# Mutations in a nanobody against a Listeria DUF1310 family protein

The target was a DUF1310 family protein from Listeria: MGLHRRRQTSEVNVVYSDEAKQVFNDDIKLIDTKAFIKEGIIQSYEVDKESIEPNPMGGILVALVINKDSALKLTYTLNKRNGSFKG

The starting nanobody, numbered sequentially along its chain, was: QVQLVESGGGLVQPGGSLRLSCAASGSTSGIVLSGWYRQAPGEQRESVASMLRSGSTKYADSVKGRFTISRDNAKNTVALQMNSLKPEDTAVYYCHAVVREGTMGLNYWGQGTQVTVSS

The predicted pose of the binder on its target:
């Protein structure tokens, strides 16, 4: 079975979607309410493309690199419910 | 859950120094952001200094060069060294931590410690 094989095209499209971006933005702002403005400590994130993989229990695993600092990654499982993603 | 307990507040003259300490206990391994806020009477609570799990720091412009946040992971403590204190620094100072559980950020606050800077 290829369940634990990386499904790069399908999973990558979901992770880079506008819907997923909104989930990431919302979660980061729960951590830092001033994220992405001068007063915040979190200024940026980028998807760690090598981290993208299907979760055997459902959803898509992905890590975000915070502030371009590879020592600080936040791991997410993206889940779909009623056509929208939940973090 | 996480419990935060501040210590080190008090009365000090302008130009003096204080060191605040915040002891964290409970399920502390999930802390991704910690720091200090303050609130003066009639003011909104404002961030003073914060530190990401990686060690990166951020300071309010009004305290840069005077305040230093530090962390002791072995003791689960976060400290704020406050030098060159001004009357404008008078406030209740709160320890703050954000714990990430799954996709949620949970905010924890200490009870606060009073810092008074007056001549």
């Amino acid at each position: 079975m290829g369940l634990h094989r990386r499904r790069q095209t399908s999973e990558v499209n979901v992770v880079y979607s506008d819907e997923a971006k909104q989930v990431f933005n919302d979660d980061i702002k729960l951590i830092d309410t001033k994220a992405f403005i001068k007063e915040g400590i979190i200024q940026s994130y980028e998807v760690d493309k090598e981290s993208i993989e299907p979760n055997p229990m459902g959803g898509i695993l992905v890590a975000l690199v915070i502030n371009k600092d590879s020592a600080l990654k936040l791991t997410y499982t993206l889940n779909k419910r009623n056509g929208s993603f939940k973090g | 859950q996480v419990q935060l307990v501040e210590s080190g507040g008090g009365l000090v003259q302008p130009g003096g120094s204080l060191r605040l300490s915040c002891a964290a206990s409970g399920s502390t391994s999930g802390i991704v952001l910690s720091g200090w806020y303050r609130q003066a009477p009639g003011e909104q609570r404002e961030s003073v200094a914060s530190m990401l799990r990686s060690g990166s720091t951020k300071y309010a412009d009004s305290v840069k060069g005077r305040f230093t946040i530090s962390r002791d992971n072995a003791k689960n403590t976060v400290a704020l060294q406050m030098n060159s204190l001004k009357p404008e620094d008078t406030a209740v100072y709160y320890c703050h931590a954000v714990v990430r559980e799954g996709t949620m950020g949970l905010n924890y606050w200490g009870q606060g410690t009073q810092v008074t800077v007056s001549s």

All structures and changes in binding were predicted computationally, and none was confirmed by measurement.

Round 1. The binder mutations Arg53Lys and Met104Gln were predicted to lower affinity relative to the starting design, which remained the reference. Arg53 in CDR2 had rested against target Leu72, while Met104 in CDR3 had only grazed target Asp27. The variant could not be placed reliably on the target, so its new contacts were unknown.

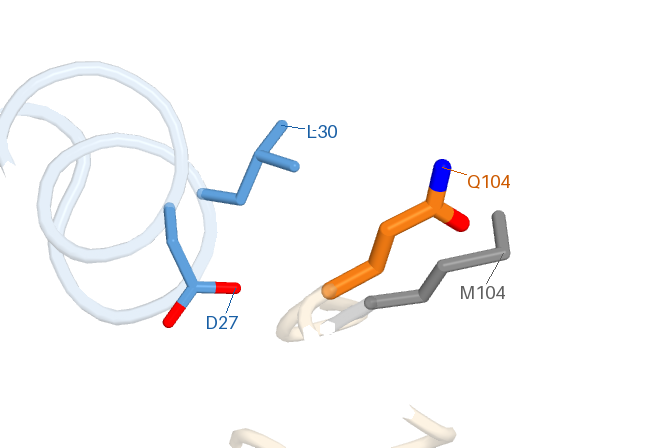
Binder mutation Met104Gln, with the old side chain in gray, the new one in orange, and target Asp27 and Leu30 in blue. Dashes in these pictures mark polar contacts in a single prediction; only those that persist from model to model count as bonds in the text.

Round 2. With Arg53Val and Asn107Leu in place, predicted binding fell. Valine shortened the side chain that had met target Leu72, and leucine replaced a CDR3 amide at the edge of target Leu30. Although both neighbors were hydrophobic, the less polar pair yielded no dependable complex.

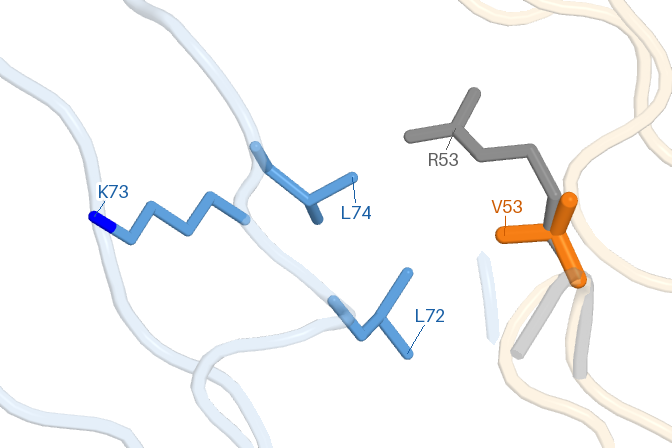
Arg53Val laid onto the reference pose, beside target Leu72, Lys73 and Leu74.

Round 3. Once Val32Leu and Arg53Lys were introduced, the binder was expected to hold the target more loosely. Val32 in CDR1 had contacted target Ile31, and Arg53 target Leu72. Hydrophobicity and charge were conserved, suggesting that shape mattered, but the new arrangement was uncertain.

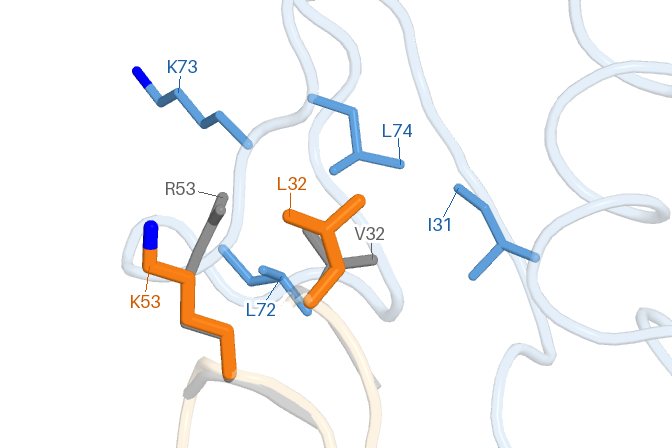
Val32Leu and Arg53Lys laid onto the reference pose, with target Ile31 and Leu72.

Round 4. The binder carrying Ser54Gly and Gly105Phe underperformed the reference in modelled binding. Ser54 in CDR2 had brushed target Asp69 and Leu72, and Gly105 in CDR3 target Leu30. Glycine may have loosened CDR2, or the ring may have crowded CDR3; no reliable structure distinguished these possibilities.

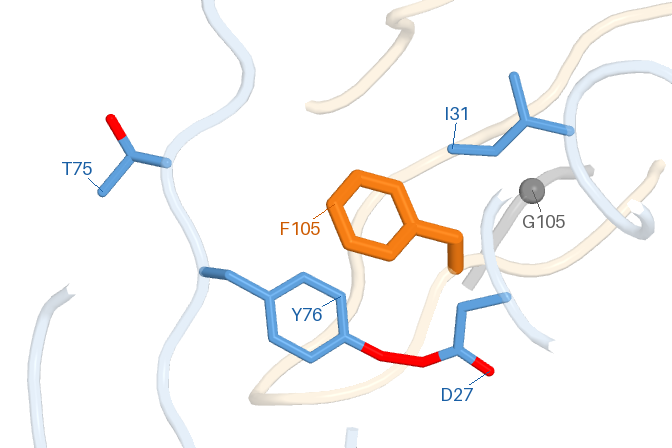
Gly105Phe with target Asp27, Ile31, Thr75 and Tyr76.

Round 5. Ser54Phe with Val98Thr was a predicted regression from the reference. Phenylalanine added bulk where serine had bordered target Asp69 and Leu72. Threonine put a hydroxyl into the CDR3 contact with target Ile31, plausibly a poor match for that nonpolar side chain, though the new contacts were unresolved.

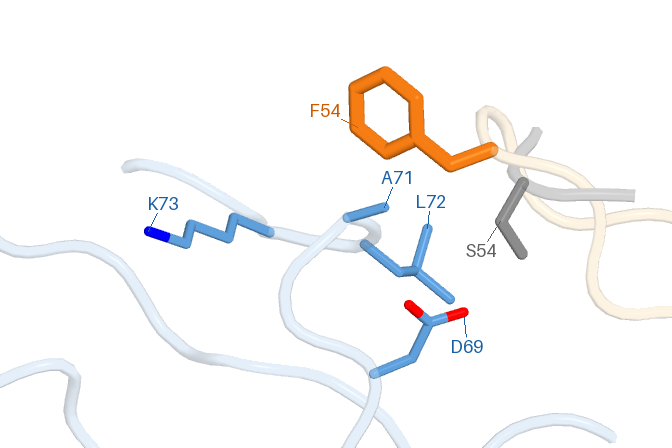
Ser54Phe with target Asp69, Ala71, Leu72 and Lys73.

Round 6. Introducing Leu33Ile and Ser54Ala decreased computed affinity. Leu33 in CDR1 had lain against target Ile31 and Ile41. Isoleucine moved its branch point, while alanine removed a hydroxyl near target Asp69. Without a trustworthy complex, the loss could not be assigned to either.

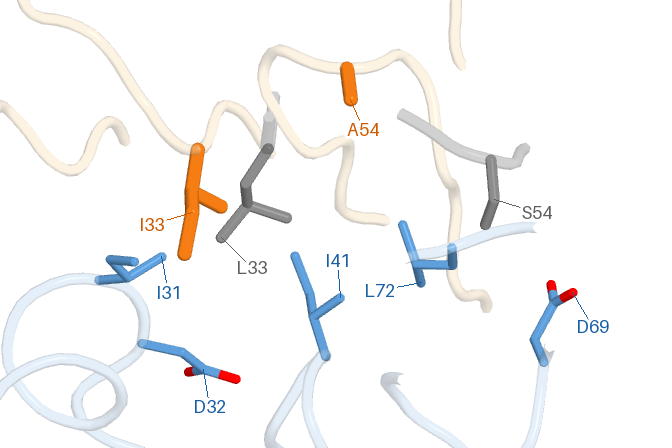
Leu33Ile and Ser54Ala with target Ile31, Asp32, Ile41, Asp69 and Leu72.

Round 7. For Val32Ile and Arg53Met, the prediction was a loss in affinity. Isoleucine enlarged the side chain facing target Ile31, and methionine kept a flexible chain at the position beside target Leu72 but removed its charge. No clear binding geometry emerged to explain the result.

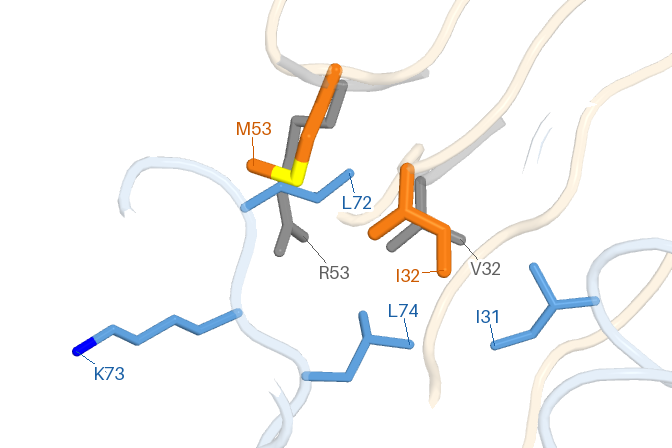
Val32Ile and Arg53Met with target Ile31, Leu72, Lys73 and Leu74.

Round 8. With Arg53Tyr and Ser56Ala in place, modelled binding fell. A rigid ring replaced the arginine beside target Leu72, and binder Ser56 lost its hydroxyl at the fringe of target Ile41 and Asp69. How the altered CDR2 sat remained uncertain.

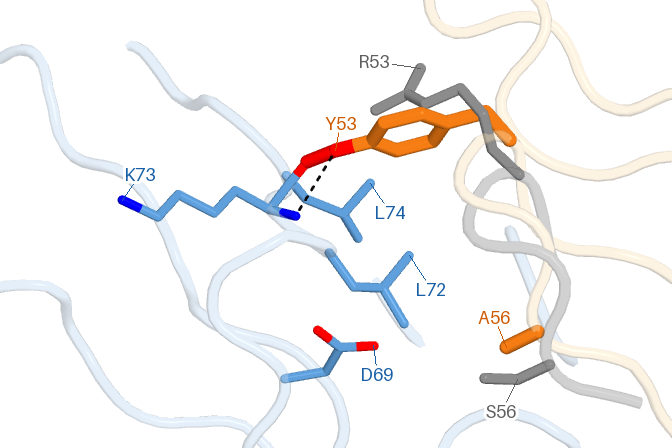
Arg53Tyr and Ser56Ala with target Asp69, Leu72, Lys73 and Leu74.

Round 9. Given Met51Phe and Arg53Glu, the binder was predicted to bind more loosely. Met51 in CDR2 had scarcely reached target Ile41. Its enlargement, or the charge reversal beside target Leu72, could have disturbed the loop, but no dependable placement was found.

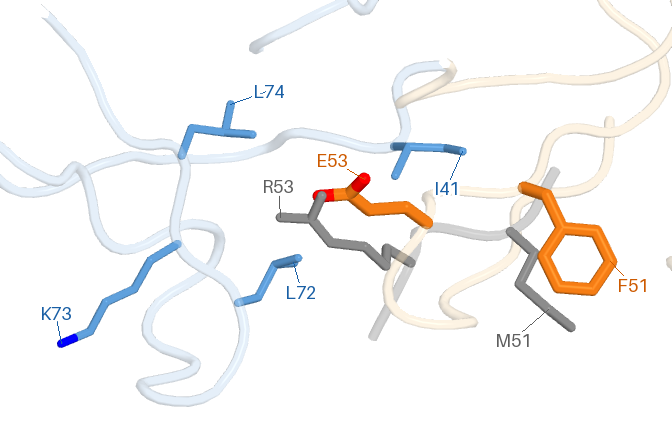
Met51Phe and Arg53Glu with target Ile41, Leu72, Lys73 and Leu74.

Round 10. The binder carrying Leu52Tyr and Ser56Thr fell far below the reference in predicted binding. Leu52 in CDR2 had nestled among target Ile41, Ile42 and Leu72, whereas Ser56 was peripheral. A larger, polar-tipped ring probably fitted that hydrophobic cluster poorly, although the new contacts were unresolved and threonine may have contributed.

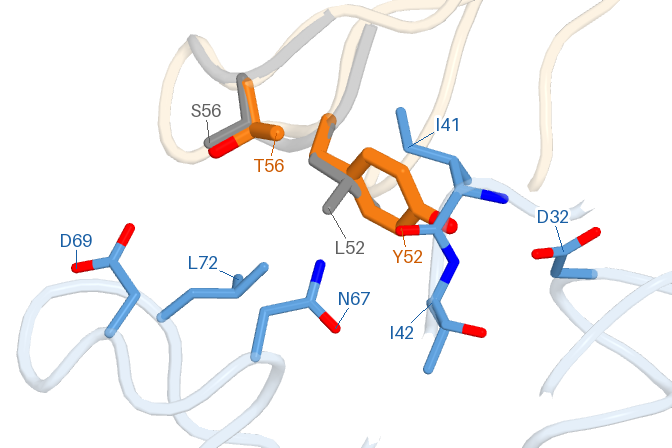
Leu52Tyr and Ser56Thr laid onto the reference pose, with target Ile41, Ile42, Asp69 and Leu72.

Round 11. Ser54Leu with Arg100Tyr was a computed step back from the reference. Arg100 in CDR3 had lain along target Leu74 and Tyr76 and hydrogen-bonded to the backbone of target Thr75. Tyrosine may not have reproduced that reach, and leucine offered nothing polar to target Asp69. The complex itself was poorly defined.

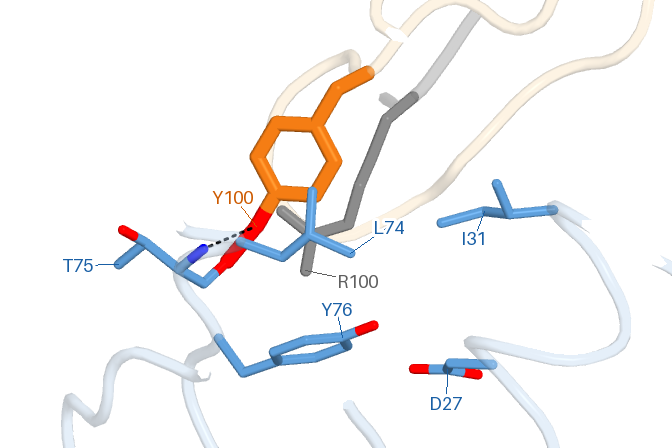
Arg100Tyr with target Asp27, Ile31, Leu74, Thr75 and Tyr76.

Round 12. Introducing Met51Arg and Leu52Gly greatly decreased predicted affinity and left no reliable complex. Glycine deleted the side chain bridging target Ile41, Ile42 and Leu72, while arginine added charge next to it. Together with round 10, this suggested a need for a medium-sized aliphatic residue at binder position 52, though neither round isolated it.

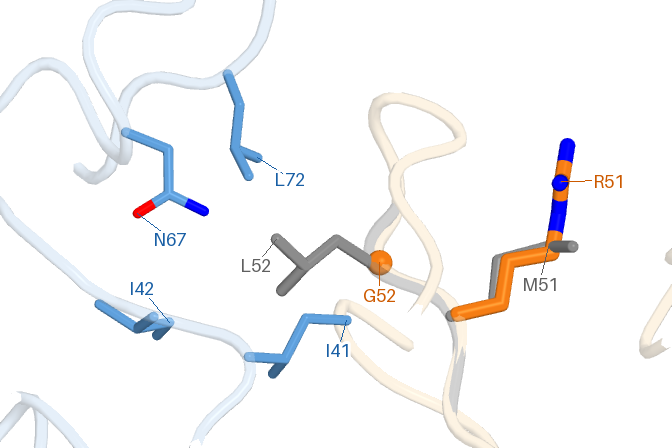
Met51Arg and Leu52Gly laid onto the reference pose, with target Ile41, Ile42, Asn67 and Leu72.

Round 13. For Val32Thr and Arg53Tyr, the expected result was lower affinity. Threonine kept valine's shape but added polarity facing target Ile31, and tyrosine again replaced the arginine at target Leu72. The variant's placement was too uncertain to identify a cause.

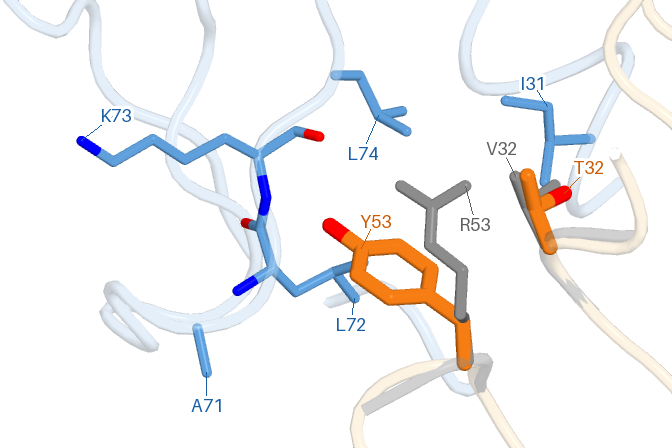
Val32Thr and Arg53Tyr laid onto the reference pose, with target Ile31, Leu72 and Lys73.

Round 14. With Ser50Arg and Lys58Thr in place, computed binding fell. Lys58 in CDR2 had stretched along target Glu39, Gly40 and Ile41 and hydrogen-bonded to the backbone of target Lys38. Threonine was probably too short for this, and arginine may have crowded target Ile41, which Ser50 had only skimmed. No reliable structure confirmed either idea.

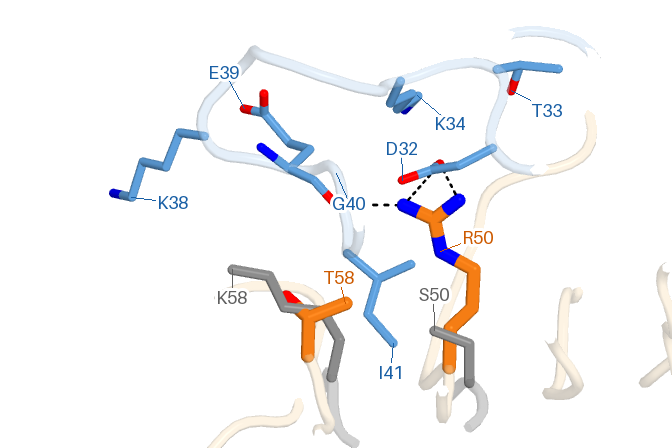
Ser50Arg and Lys58Thr with target Asp32, Lys38, Glu39, Gly40 and Ile41.

Round 15. Once Arg53Tyr and Arg100Met were introduced, the modelled binder held the target more loosely, leaving the starting design as the reference. Methionine's side chain could not donate arginine's hydrogen bond to target Thr75, but the ring beside target Leu72 was also a possible cause. The new contacts were undetermined.

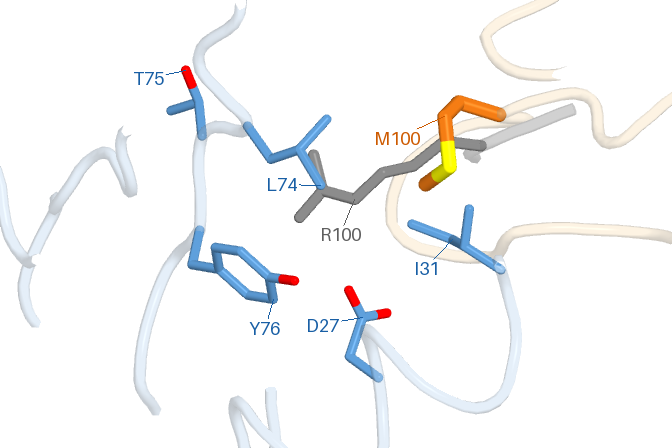
Arg100Met laid onto the reference pose, with target Asp27, Leu74, Thr75 and Tyr76.

Round 16. The binder carrying Leu33Ile and Gly105Pro far outperformed the reference in predicted binding and replaced it. Ile33 kept the contacts with target Ile31 and Ile41 and added target Asp32. Where glycine had merely grazed target Leu30, Pro105 pressed against both Leu30 and Ile31 of the target helix. Binder Arg100 also exchanged its contact with target Leu74 for one with target Ile31. Fuller hydrophobic coverage of the helix plausibly explained the gain. Leu33Ile had accompanied a loss in round 6, which pointed toward proline, but neither mutation was tested alone.

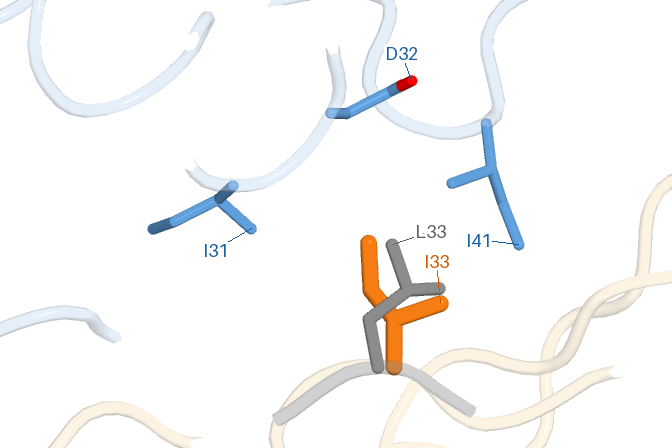
Leu33Ile with target Ile31, Asp32 and Ile41.

Round 17. Thr103Gly with Pro105Val was a predicted improvement and became the reference, retaining Ile33. Val105 preserved the packing against target Leu30 and Ile31, suggesting that a compact nonpolar side chain mattered more than proline's ring. Thr103 in CDR3 had rested on target Gly87, which Gly103 hardly reached. These contacts did not explain the gain.

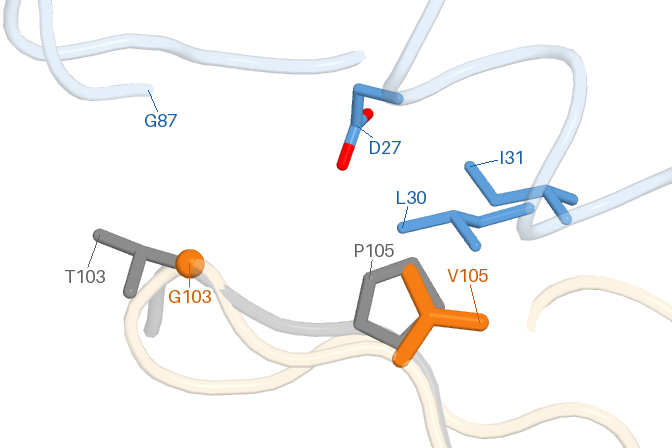
Thr103Gly and Pro105Val with target Asp27, Leu30, Ile31 and Gly87.

The best design came from round 17 and differed from the start by Leu33Ile, Thr103Gly and Gly105Val. Its predicted binding was far better than that of the starting nanobody, and its interface was modelled with moderate confidence.

Its sequence was: QVQLVESGGGLVQPGGSLRLSCAASGSTSGIVISGWYRQAPGEQRESVASMLRSGSTKYADSVKGRFTISRDNAKNTVALQMNSLKPEDTAVYYCHAVVREGGMVLNYWGQGTQVTVSS

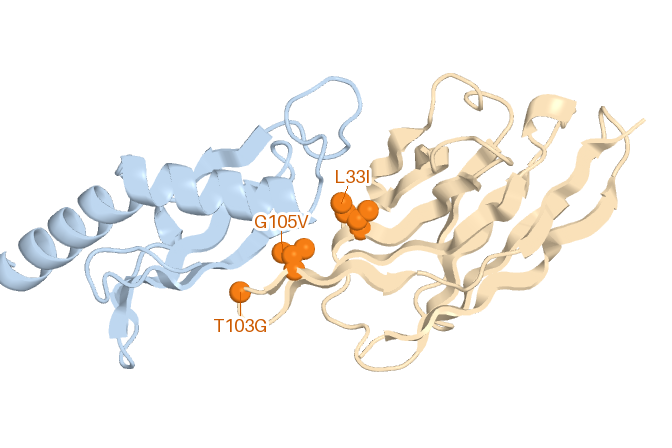
The final complex, with the target in pale blue, the binder in pale orange and side chains that differ from the start as orange spheres.

Overall, the predictions favored aliphatic side chains over two hydrophobic patches on the target. At the helix, binder Val32, Ile33, Val98 and Val105 surrounded target Ile31, with Val105 also covering target Leu30. At the second patch, binder Leu52 bridged target Ile41 and Leu72, and Ile33 linked the two patches.

Around these, the favored design kept long basic side chains and a small hydroxyl. Binder Arg53, Lys58 and Arg100 hydrogen-bonded to the backbones of target Lys73, Lys38 and Thr75, respectively. Arg100 also formed a salt bridge with target Asp27, and binder Ser54 hydrogen-bonded to target Asp69.

The predictions most strongly disfavored variants with tyrosine or glycine at binder position 52. They also disfavored those that replaced binder Val32, Arg53, Ser54, Lys58, Val98 or Arg100, or put phenylalanine at position 105. Because every round paired two mutations, these preferences for individual positions remained inferences.